# Nanobody side chains at the surface of FabZ

The target was 3-hydroxyacyl-[acyl-carrier-protein] dehydratase FabZ, from Alphaproteobacteria.

Target sequence: MSEPKILEYNDIINLIPHRYPMLLVDQVKVTEIHEEAIGYKNVTINESFFQGHFPEKPIMPGVLIIEALAQTSGTLVMYGLVMEKNKLQPENAVVYLMSIASARFIKPVLPGHRVELRVKNMQRRGMVWKFKGQAYVDDELCAEAEYKAMIAEKKA

Starting nanobody, numbered sequentially along the chain: QVQLQESGGGLVQAGGSLRLSCAASGTILNVFFAGWYRQAPGKERELVAGILNESITHYADSVKGRFTISRDNAKNTVYLQMNSLKPEDTAVYYCAVLVYEDEDDFQRRMYWGQGTQVTVSS

In silico complex, binder last:
Amino acid sequence: MSEPKILEYNDIINLIPHRYPMLLVDQVKVTEIHEEAIGYKNVTINESFFQGHFPEKPIMPGVLIIEALAQTSGTLVMYGLVMEKNKLQPENAVVYLMSIASARFIKPVLPGHRVELRVKNMQRRGMVWKFKGQAYVDDELCAEAEYKAMIAEKKA
Amino acid sequence: QVQLQESGGGLVQAGGSLRLSCAASGTILNVFFAGWYRQAPGKERELVAGILNESITHYADSVKGRFTISRDNAKNTVYLQMNSLKPEDTAVYYCAVLVYEDEDDFQRRMYWGQGTQVTVSS
Repeated sequence: MSEPKILEYNDIINLIPHRYPMLLVDQVKVTEIHEEAIGYKNVTINESFFQGHFPEKPIMPGVLIIEALAQTSGTLVMYGLVMEKNKLQPENAVVYLMSIASARFIKPVLPGHRVELRVKNMQRRGMVWKFKGQAYVDDELCAEAEYKAMIAEKKA
Repeated sequence: QVQLQESGGGLVQAGGSLRLSCAASGTILNVFFAGWYRQAPGKERELVAGILNESITHYADSVKGRFTISRDNAKNTVYLQMNSLKPEDTAVYYCAVLVYEDEDDFQRRMYWGQGTQVTVSS
């Protein structure tokens, strides 16, 4: 049974290419290498997407919650590639969101919320990984999705 | 461009200890992953221990509790402390680092040392 590993901002930006304003994850706790992680996002009124979504009522866009889940999954995948032997060289690998099979938006995510982005590897077939992701605020489910990510070689 | 020099290998009795050092040709502040790998004859190279940035470590199950990776940024050196050595730890040990070459392009490059032999006799 391995101890969880807490990845901070500087660790995350070394593992995935996302940067301001599209980097949506503040911290990632890897609970089981290759298998499970919890991303964290502190949602503040200063987020750029609130300017347009919506001018009268700030609500985090559901598609960006899915993006945050995907970034958490990408961090988990890249952490595993860097910290264990893999067929792909870590220097060339990136993770792309390939498809979203399902998504449900149950409760709004608002400024002031701290979101737990719980992701679990459901299946890997070659370079494609299937994930289940669930976003929680104060232990209440706000959104969930099933999606596929692809590990690909960057360059060319 | 990073050049790595391993030292500290050798012959040791089972149950003994060795400390491997990996000195870099320049600062390792831009190294976000450093690792020790080993390759025994007829086997694939495996990661033995890795350190992400300065403190997040991971170990192969076969060495967990016996080996410790660390880094000293002031000396530009990565270490592997190997305790309670077993004959099955016999291998060539390689230091490797993963650096950013271009922050704007998210380009990373892995550099390898030439290896140092560790032989554990029974």

All the structures and outcomes here were computed, and none was measured in an experiment.

## CDR2 beside the target's Asp11

In the first trial, the binder carrying Glu54→Ser outperformed the starting design in predicted binding and became the incumbent, the design to beat. The glutamate, in CDR2, had made no lasting contact, whereas serine hydrogen-bonded to the target's Asp11. A small, neutral hydroxyl probably suited that acidic neighbour better than another negative charge. Meanwhile, the binder's Asn53 gave up its hydrogen bonds to FabZ's Asp11 and Asn14, and the binder's Glu44 gained a salt bridge to FabZ's Lys87.

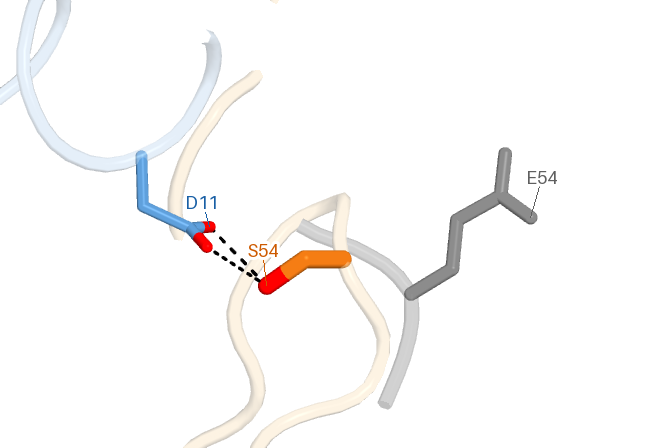
Glu54→Ser beside Asp11 of FabZ, with the old side chain in gray, the new one in orange and the target in blue. In every panel, a dashed line is a polar contact in that particular model; the description keeps to bonds found in a majority of the models.

## The CDR3 loop and position 54

Ser54→Asp + Phe106→Pro + Met110→Phe appeared to impair predicted binding severely, and the variant could not be placed reliably on the target. In the incumbent's CDR3, Phe106 had rested against FabZ's Asn14, Leu15, Ile16, Pro17 and Val94, while Met110 had only grazed the surface. Proline removed the aromatic ring from that largely nonpolar patch, and aspartate returned a negative charge to the vicinity of the target's Asp11. Either could have hurt, but the replacements were not separated.

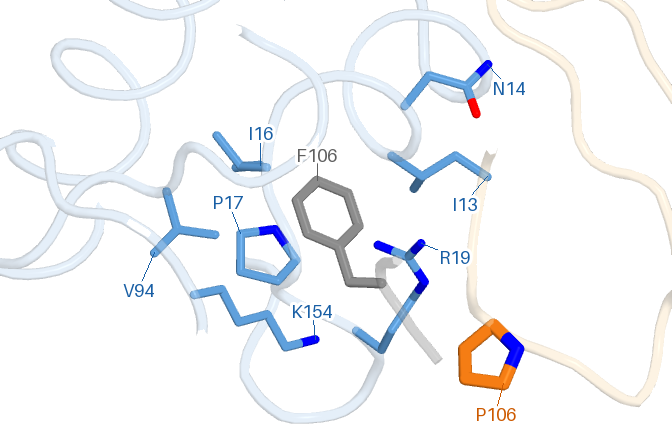
Phe106→Pro, overlaid on the incumbent's pose, near the target's Ile16, Pro17 and Val94.

Once Gln107→Asp was introduced, the binder was predicted to hold the target far more loosely, and the incumbent stayed. This CDR3 glutamine had merely brushed FabZ's Ala156, yet the variant had no dependable binding orientation. So faint a contact did not explain so large a loss.

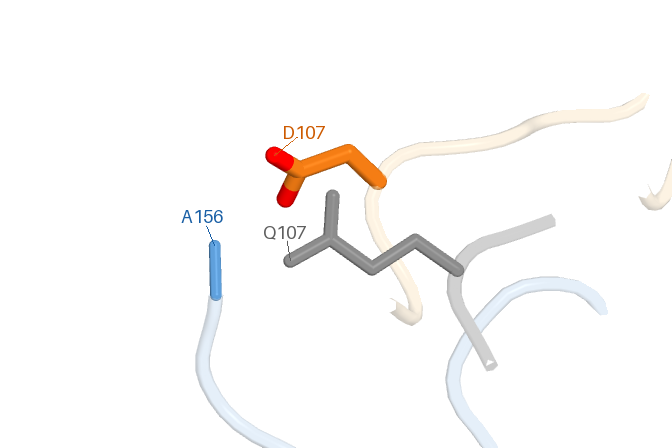
Gln107→Asp, overlaid on the incumbent's pose, beside the target's Ala156.

Under Phe106→Gly + Arg108→Met, computed affinity went down sharply, and no convincing complex emerged. The binder's Arg108 had hydrogen-bonded to the target's backbone at Pro90, Glu91 and Ala93. Methionine kept much of arginine's length but had no side-chain donors, while glycine left nothing to cover the nonpolar patch. The pair probably weakened both CDR3 footholds.

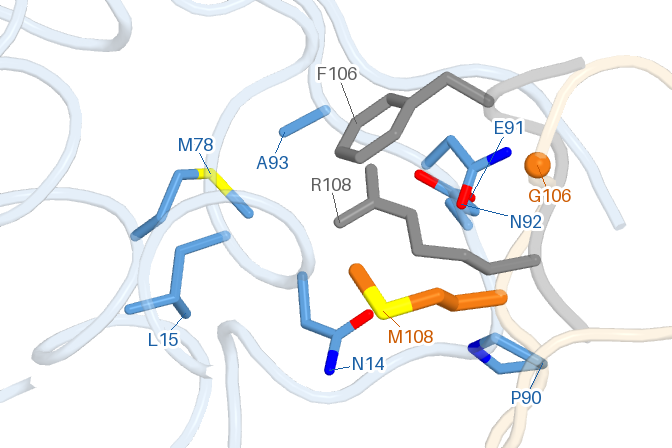
Phe106→Gly + Arg108→Met near the target's Asn14, Leu15, Glu91 and Ala93.

In models of the complex, Ser54→Thr + Phe106→Asn + Arg108→Lys bound far less favorably than the incumbent. Threonine preserved a hydroxyl and lysine a positive charge, but the binder's placement was again uncertain. Polar asparagine was plausibly a poor substitute for the phenyl ring, and lysine may not have reproduced arginine's spread of hydrogen bonds. Their individual costs remained unknown.

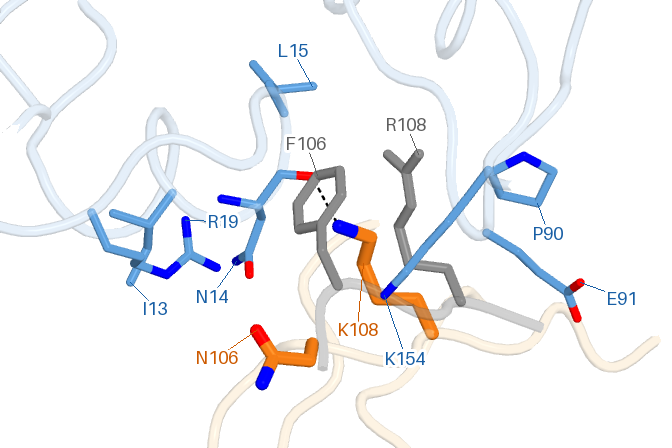
Phe106→Asn + Arg108→Lys near the target's Asn14, Leu15, Pro90 and Glu91.

Judged against the incumbent, Ser54→Gly conferred diminished predicted binding, so serine stayed. The hydrogen bond to FabZ's Asp11 disappeared, and glycine offered no stable contact in its place. Since both glutamate and glycine fared worse than serine, the hydroxyl itself seemed useful, beyond simply removing a charge, although glycine's flexibility may also have mattered.

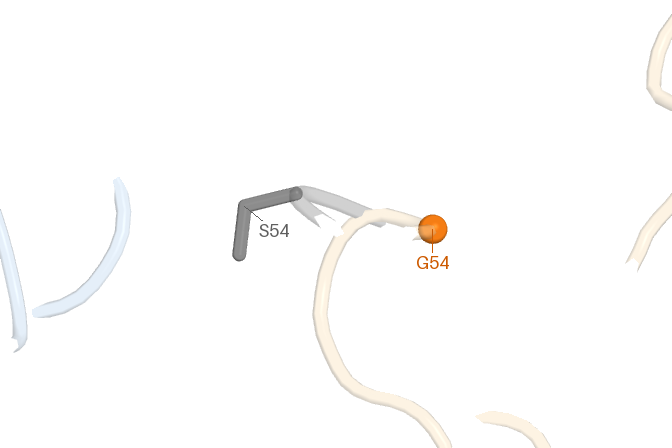
Ser54→Gly, with the earlier binder overlaid on the variant's pose.

## Contacts near the target's two termini

The binder carrying Ile56→Val + Tyr100→Phe outperformed the incumbent in modelled binding, and both replacements were carried forward. In CDR2, valine lay against FabZ's Lys5 and Leu7, just as isoleucine had. In CDR3, tyrosine had only skimmed the target's Asn14 and Arg19, whereas phenylalanine settled against Asn14. Dropping the hydroxyl may have let the ring sit closer, but neither replacement was tested alone. The gain came even though the binder's Phe106 lost its packing against FabZ's Leu15.

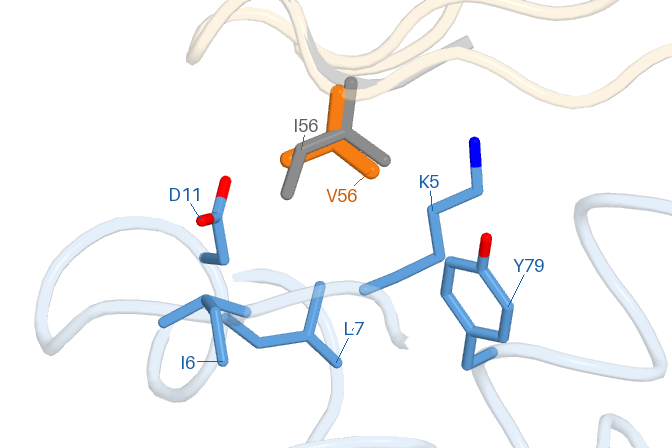
Ile56→Val among the target's Lys5, Leu7 and Tyr79.

Gln107→Asp, tried on this new background, appeared to impair predicted binding and was set aside. This time aspartate hydrogen-bonded to the target's Asn92, and the binder's Phe106 regained FabZ's Leu15. However, the backbone of the binder's Met110 lost its hydrogen bond to the target's Glu91. A new bond in one place may have cost the loop its fit farther along.

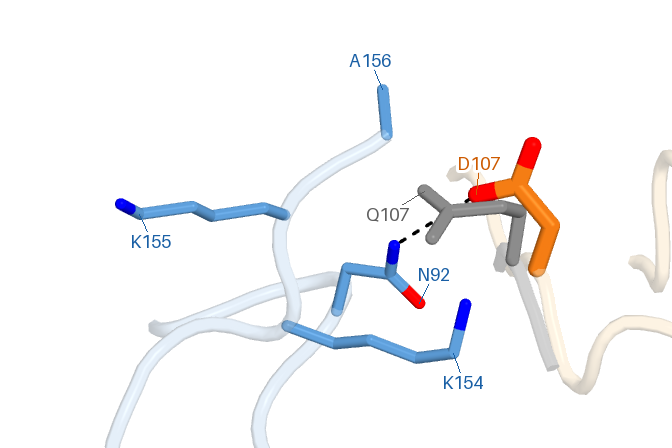
Gln107→Asp among the target's Asn92, Lys154, Lys155 and Ala156.

## Along the target's Tyr79 to Glu91

With His58→Asp + Asp105→Ser + Met110→Arg in place, the binder was predicted to bind more tightly, and it became the incumbent. The CDR2 histidine had contacted FabZ's Ile33 and Met83 and hydrogen-bonded to Glu84. Aspartate kept the Met83 contact, hydrogen-bonded to the target's Tyr79 and formed a salt bridge with its Lys85, both natural partners for a carboxylate.

In CDR3, Arg110 retained the backbone bond to FabZ's Glu91, lay along Leu88 and hydrogen-bonded to the backbone of Gln89. Ser105 made no persistent contact, where aspartate had grazed the target's Lys154. The framework joined in too: Tyr37 met FabZ's Leu88, while Leu47 met its Glu84 and bonded backbone to backbone with its Lys85. The credit belonged to the replacements as a group.

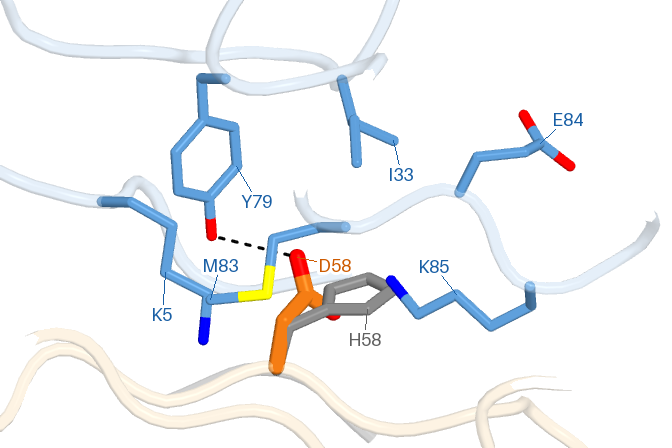
His58→Asp among the target's Tyr79, Met83, Glu84 and Lys85.

Under Leu52→Tyr, expected affinity fell steeply, so leucine was retained. This CDR2 side chain had nestled against FabZ's Tyr79 and Met83. A longer, rigid ring with a polar tip was probably too much for that space, although the modelled complex was too uncertain to establish a clash.

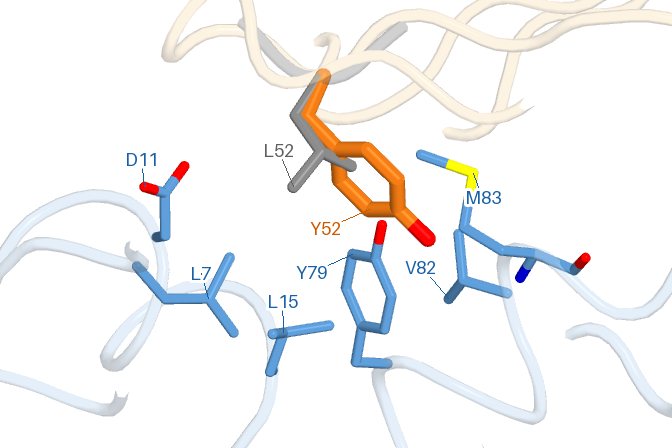
Leu52→Tyr, overlaid on the incumbent's pose, near the target's Tyr79, Val82 and Met83.

In the computed complex, Asp58→Leu + Leu98→Gln + Phe100→His bound much less favorably than the incumbent, with no trustworthy orientation. Leucine at binder position 58 could not keep the polar bonds to FabZ's Tyr79 and Lys85. In CDR3, Leu98 had leaned on the target's Val82 and Glu91, and Phe100 on its Asn14, and both positions became more polar. Any of these changes could have contributed.

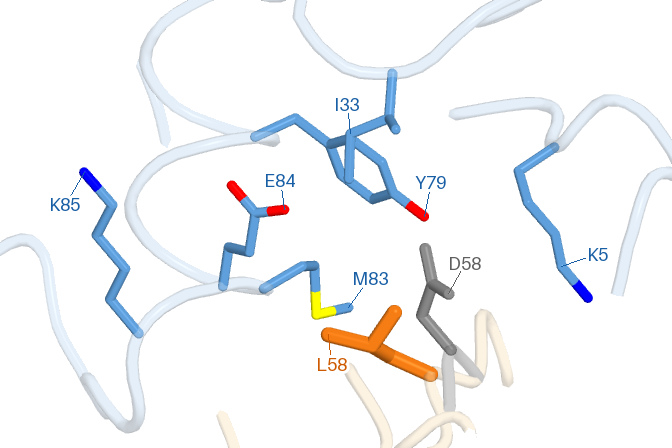
Asp58→Leu near the target's Tyr79, Met83 and Lys85.

## CDR3 from Phe106 to Arg109

Compared with the incumbent, Gln107→Asp + Arg108→Leu conferred greatly diminished predicted binding and left the binder's position unresolved. Gln107 had by now rested against FabZ's Lys154, and Arg108 had hydrogen-bonded to the backbone of the target's Ala93, which a leucine side chain could not do. Because Gln107→Asp had already hurt alone, the loss could not be assigned to leucine.

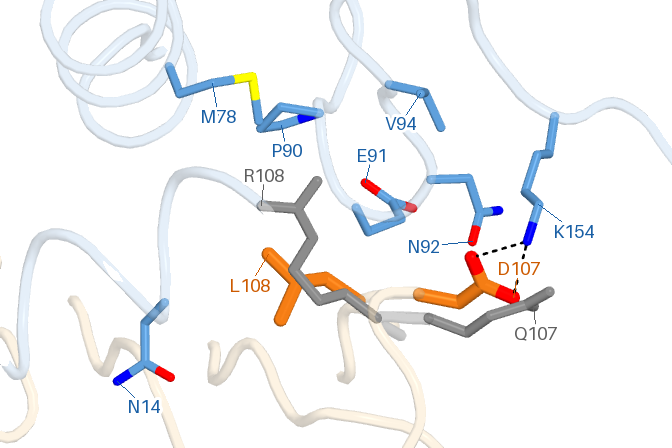
Gln107→Asp + Arg108→Leu near the target's Glu91, Asn92 and Lys154.

The binder carrying Arg109→Lys roughly matched the incumbent in predicted binding and did not displace it. Both side chains made only glancing contact with FabZ's Glu91, and both were positive, which probably made the exchange easy to tolerate. A new hydrogen bond from the backbone of the binder's Ser105 to the target's Lys154 brought no evident benefit.

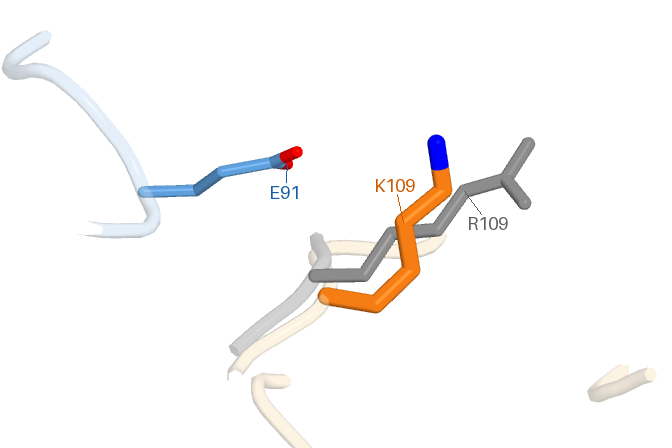
Arg109→Lys beside the target's Glu91.

## Across the CDR loops

Asp58→Ile + Phe106→Asp appeared to weaken modelled binding drastically, and no credible arrangement was found. The pair put a hydrocarbon where the binder had met FabZ's Lys85 with a charge, and a charge where it had covered Leu15, Ile16, Pro17 and Val94 with a ring. Both looked like chemical mismatches, though their effects could not be told apart.

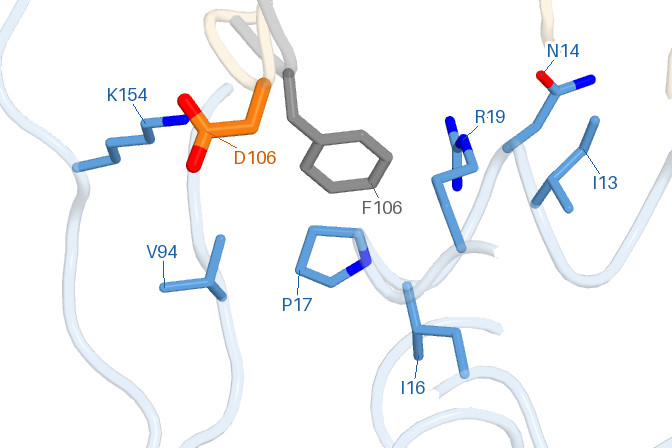
Phe106→Asp, overlaid on the incumbent's pose, near the target's Ile16, Pro17 and Val94.

Once Phe100→Arg + Gln107→Asp + Arg108→Met was introduced, the binder was expected to bind far more loosely. Arg100 hydrogen-bonded to FabZ's Asn14 but brought its positive charge close to the target's Arg19. Asp107 formed a salt bridge with FabZ's Lys154, and Met108 touched the target's Asn14 but lacked arginine's bond to Ala93. Farther away, the binder's Asp58 and Ala60 lost hold of FabZ's Lys85. Repulsion and lost contacts apparently outweighed the new bonds.

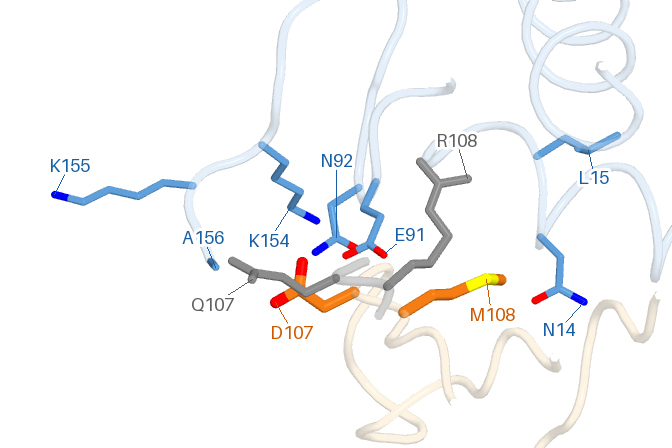
Gln107→Asp + Arg108→Met near the target's Asn14, Asn92 and Lys154.

Under Thr57→Ile + Asp58→Ser, predicted affinity dropped a long way. Binder position 57 kept its hydrogen bond to FabZ's Lys5, since that bond came from the backbone. Ser58 still touched the target's Met83 but engaged neither Tyr79 nor Lys85, and the binder's Ala60 also parted from that lysine. These losses pointed to the missing carboxylate, without excluding a cost from isoleucine.

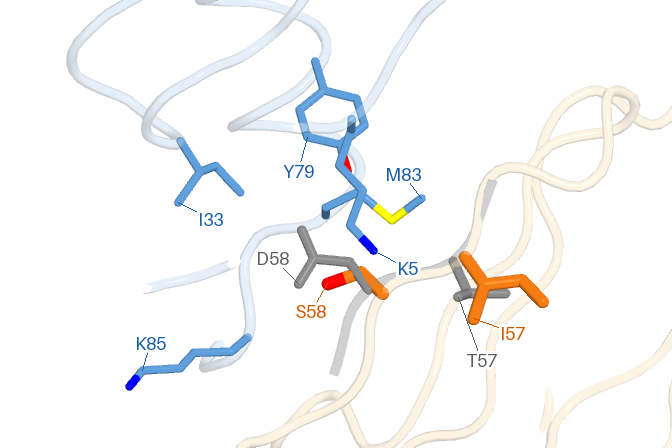
Thr57→Ile + Asp58→Ser near the target's Lys5, Tyr79, Met83 and Lys85.

In the modelled complex, Leu29→Glu bound about as favorably as the incumbent and was not carried forward. Neither side chain at this CDR1 position stayed in contact with FabZ, which probably explained why the added charge mattered so little. The backbone bond from the binder's Ser105 to the target's Lys154 appeared here too, again without a clear gain.

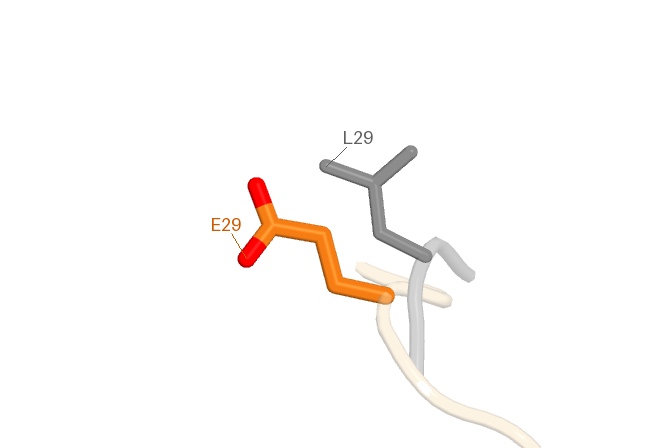
Leu29→Glu in the binder's CDR1.

## The whole interface

The best design overall carried Glu54→Ser + Ile56→Val + His58→Asp + Tyr100→Phe + Asp105→Ser + Met110→Arg. Its predicted binding was far better than that of the starting nanobody, and its interface was modelled with confidence.

Final sequence: QVQLQESGGGLVQAGGSLRLSCAASGTILNVFFAGWYRQAPGKERELVAGILNSSVTDYADSVKGRFTISRDNAKNTVYLQMNSLKPEDTAVYYCAVLVFEDEDSFQRRRYWGQGTQVTVSS

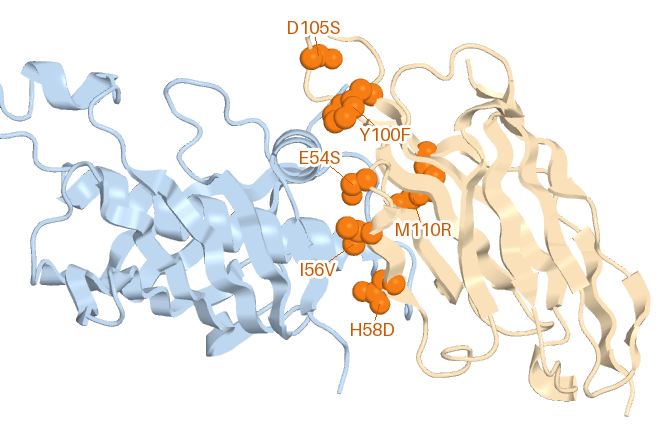
The final complex, with FabZ in pale blue, the binder in pale orange and side chains that differ from the start as orange spheres.

So what did FabZ want from a binder? In CDR2, the predictions favored a small hydroxyl at position 54 for the target's Asp11, and a carboxylate at 58 for its Tyr79 and Lys85. Modest aliphatic side chains completed that face, with Leu52 against FabZ's Tyr79 and Met83, and Val56 against its Lys5 and Leu7.

In CDR3, they favored designs with Phe106 over the target's nonpolar patch, Phe100 against its Asn14, and arginines at 108 and 110 bonding to its backbone at Ala93 and Gln89. Those preferences, like the ones at 56 and 58, came from combined replacements and were less certain than those at 52 and 54.

The predictions argued against tyrosine at binder position 52, glycine or glutamate at 54, and aspartate at 107, even when it made a new bond. More tentatively, they disfavored a positive charge near the target's Arg19, and giving up the binder's Asp58, Phe106 or Arg108.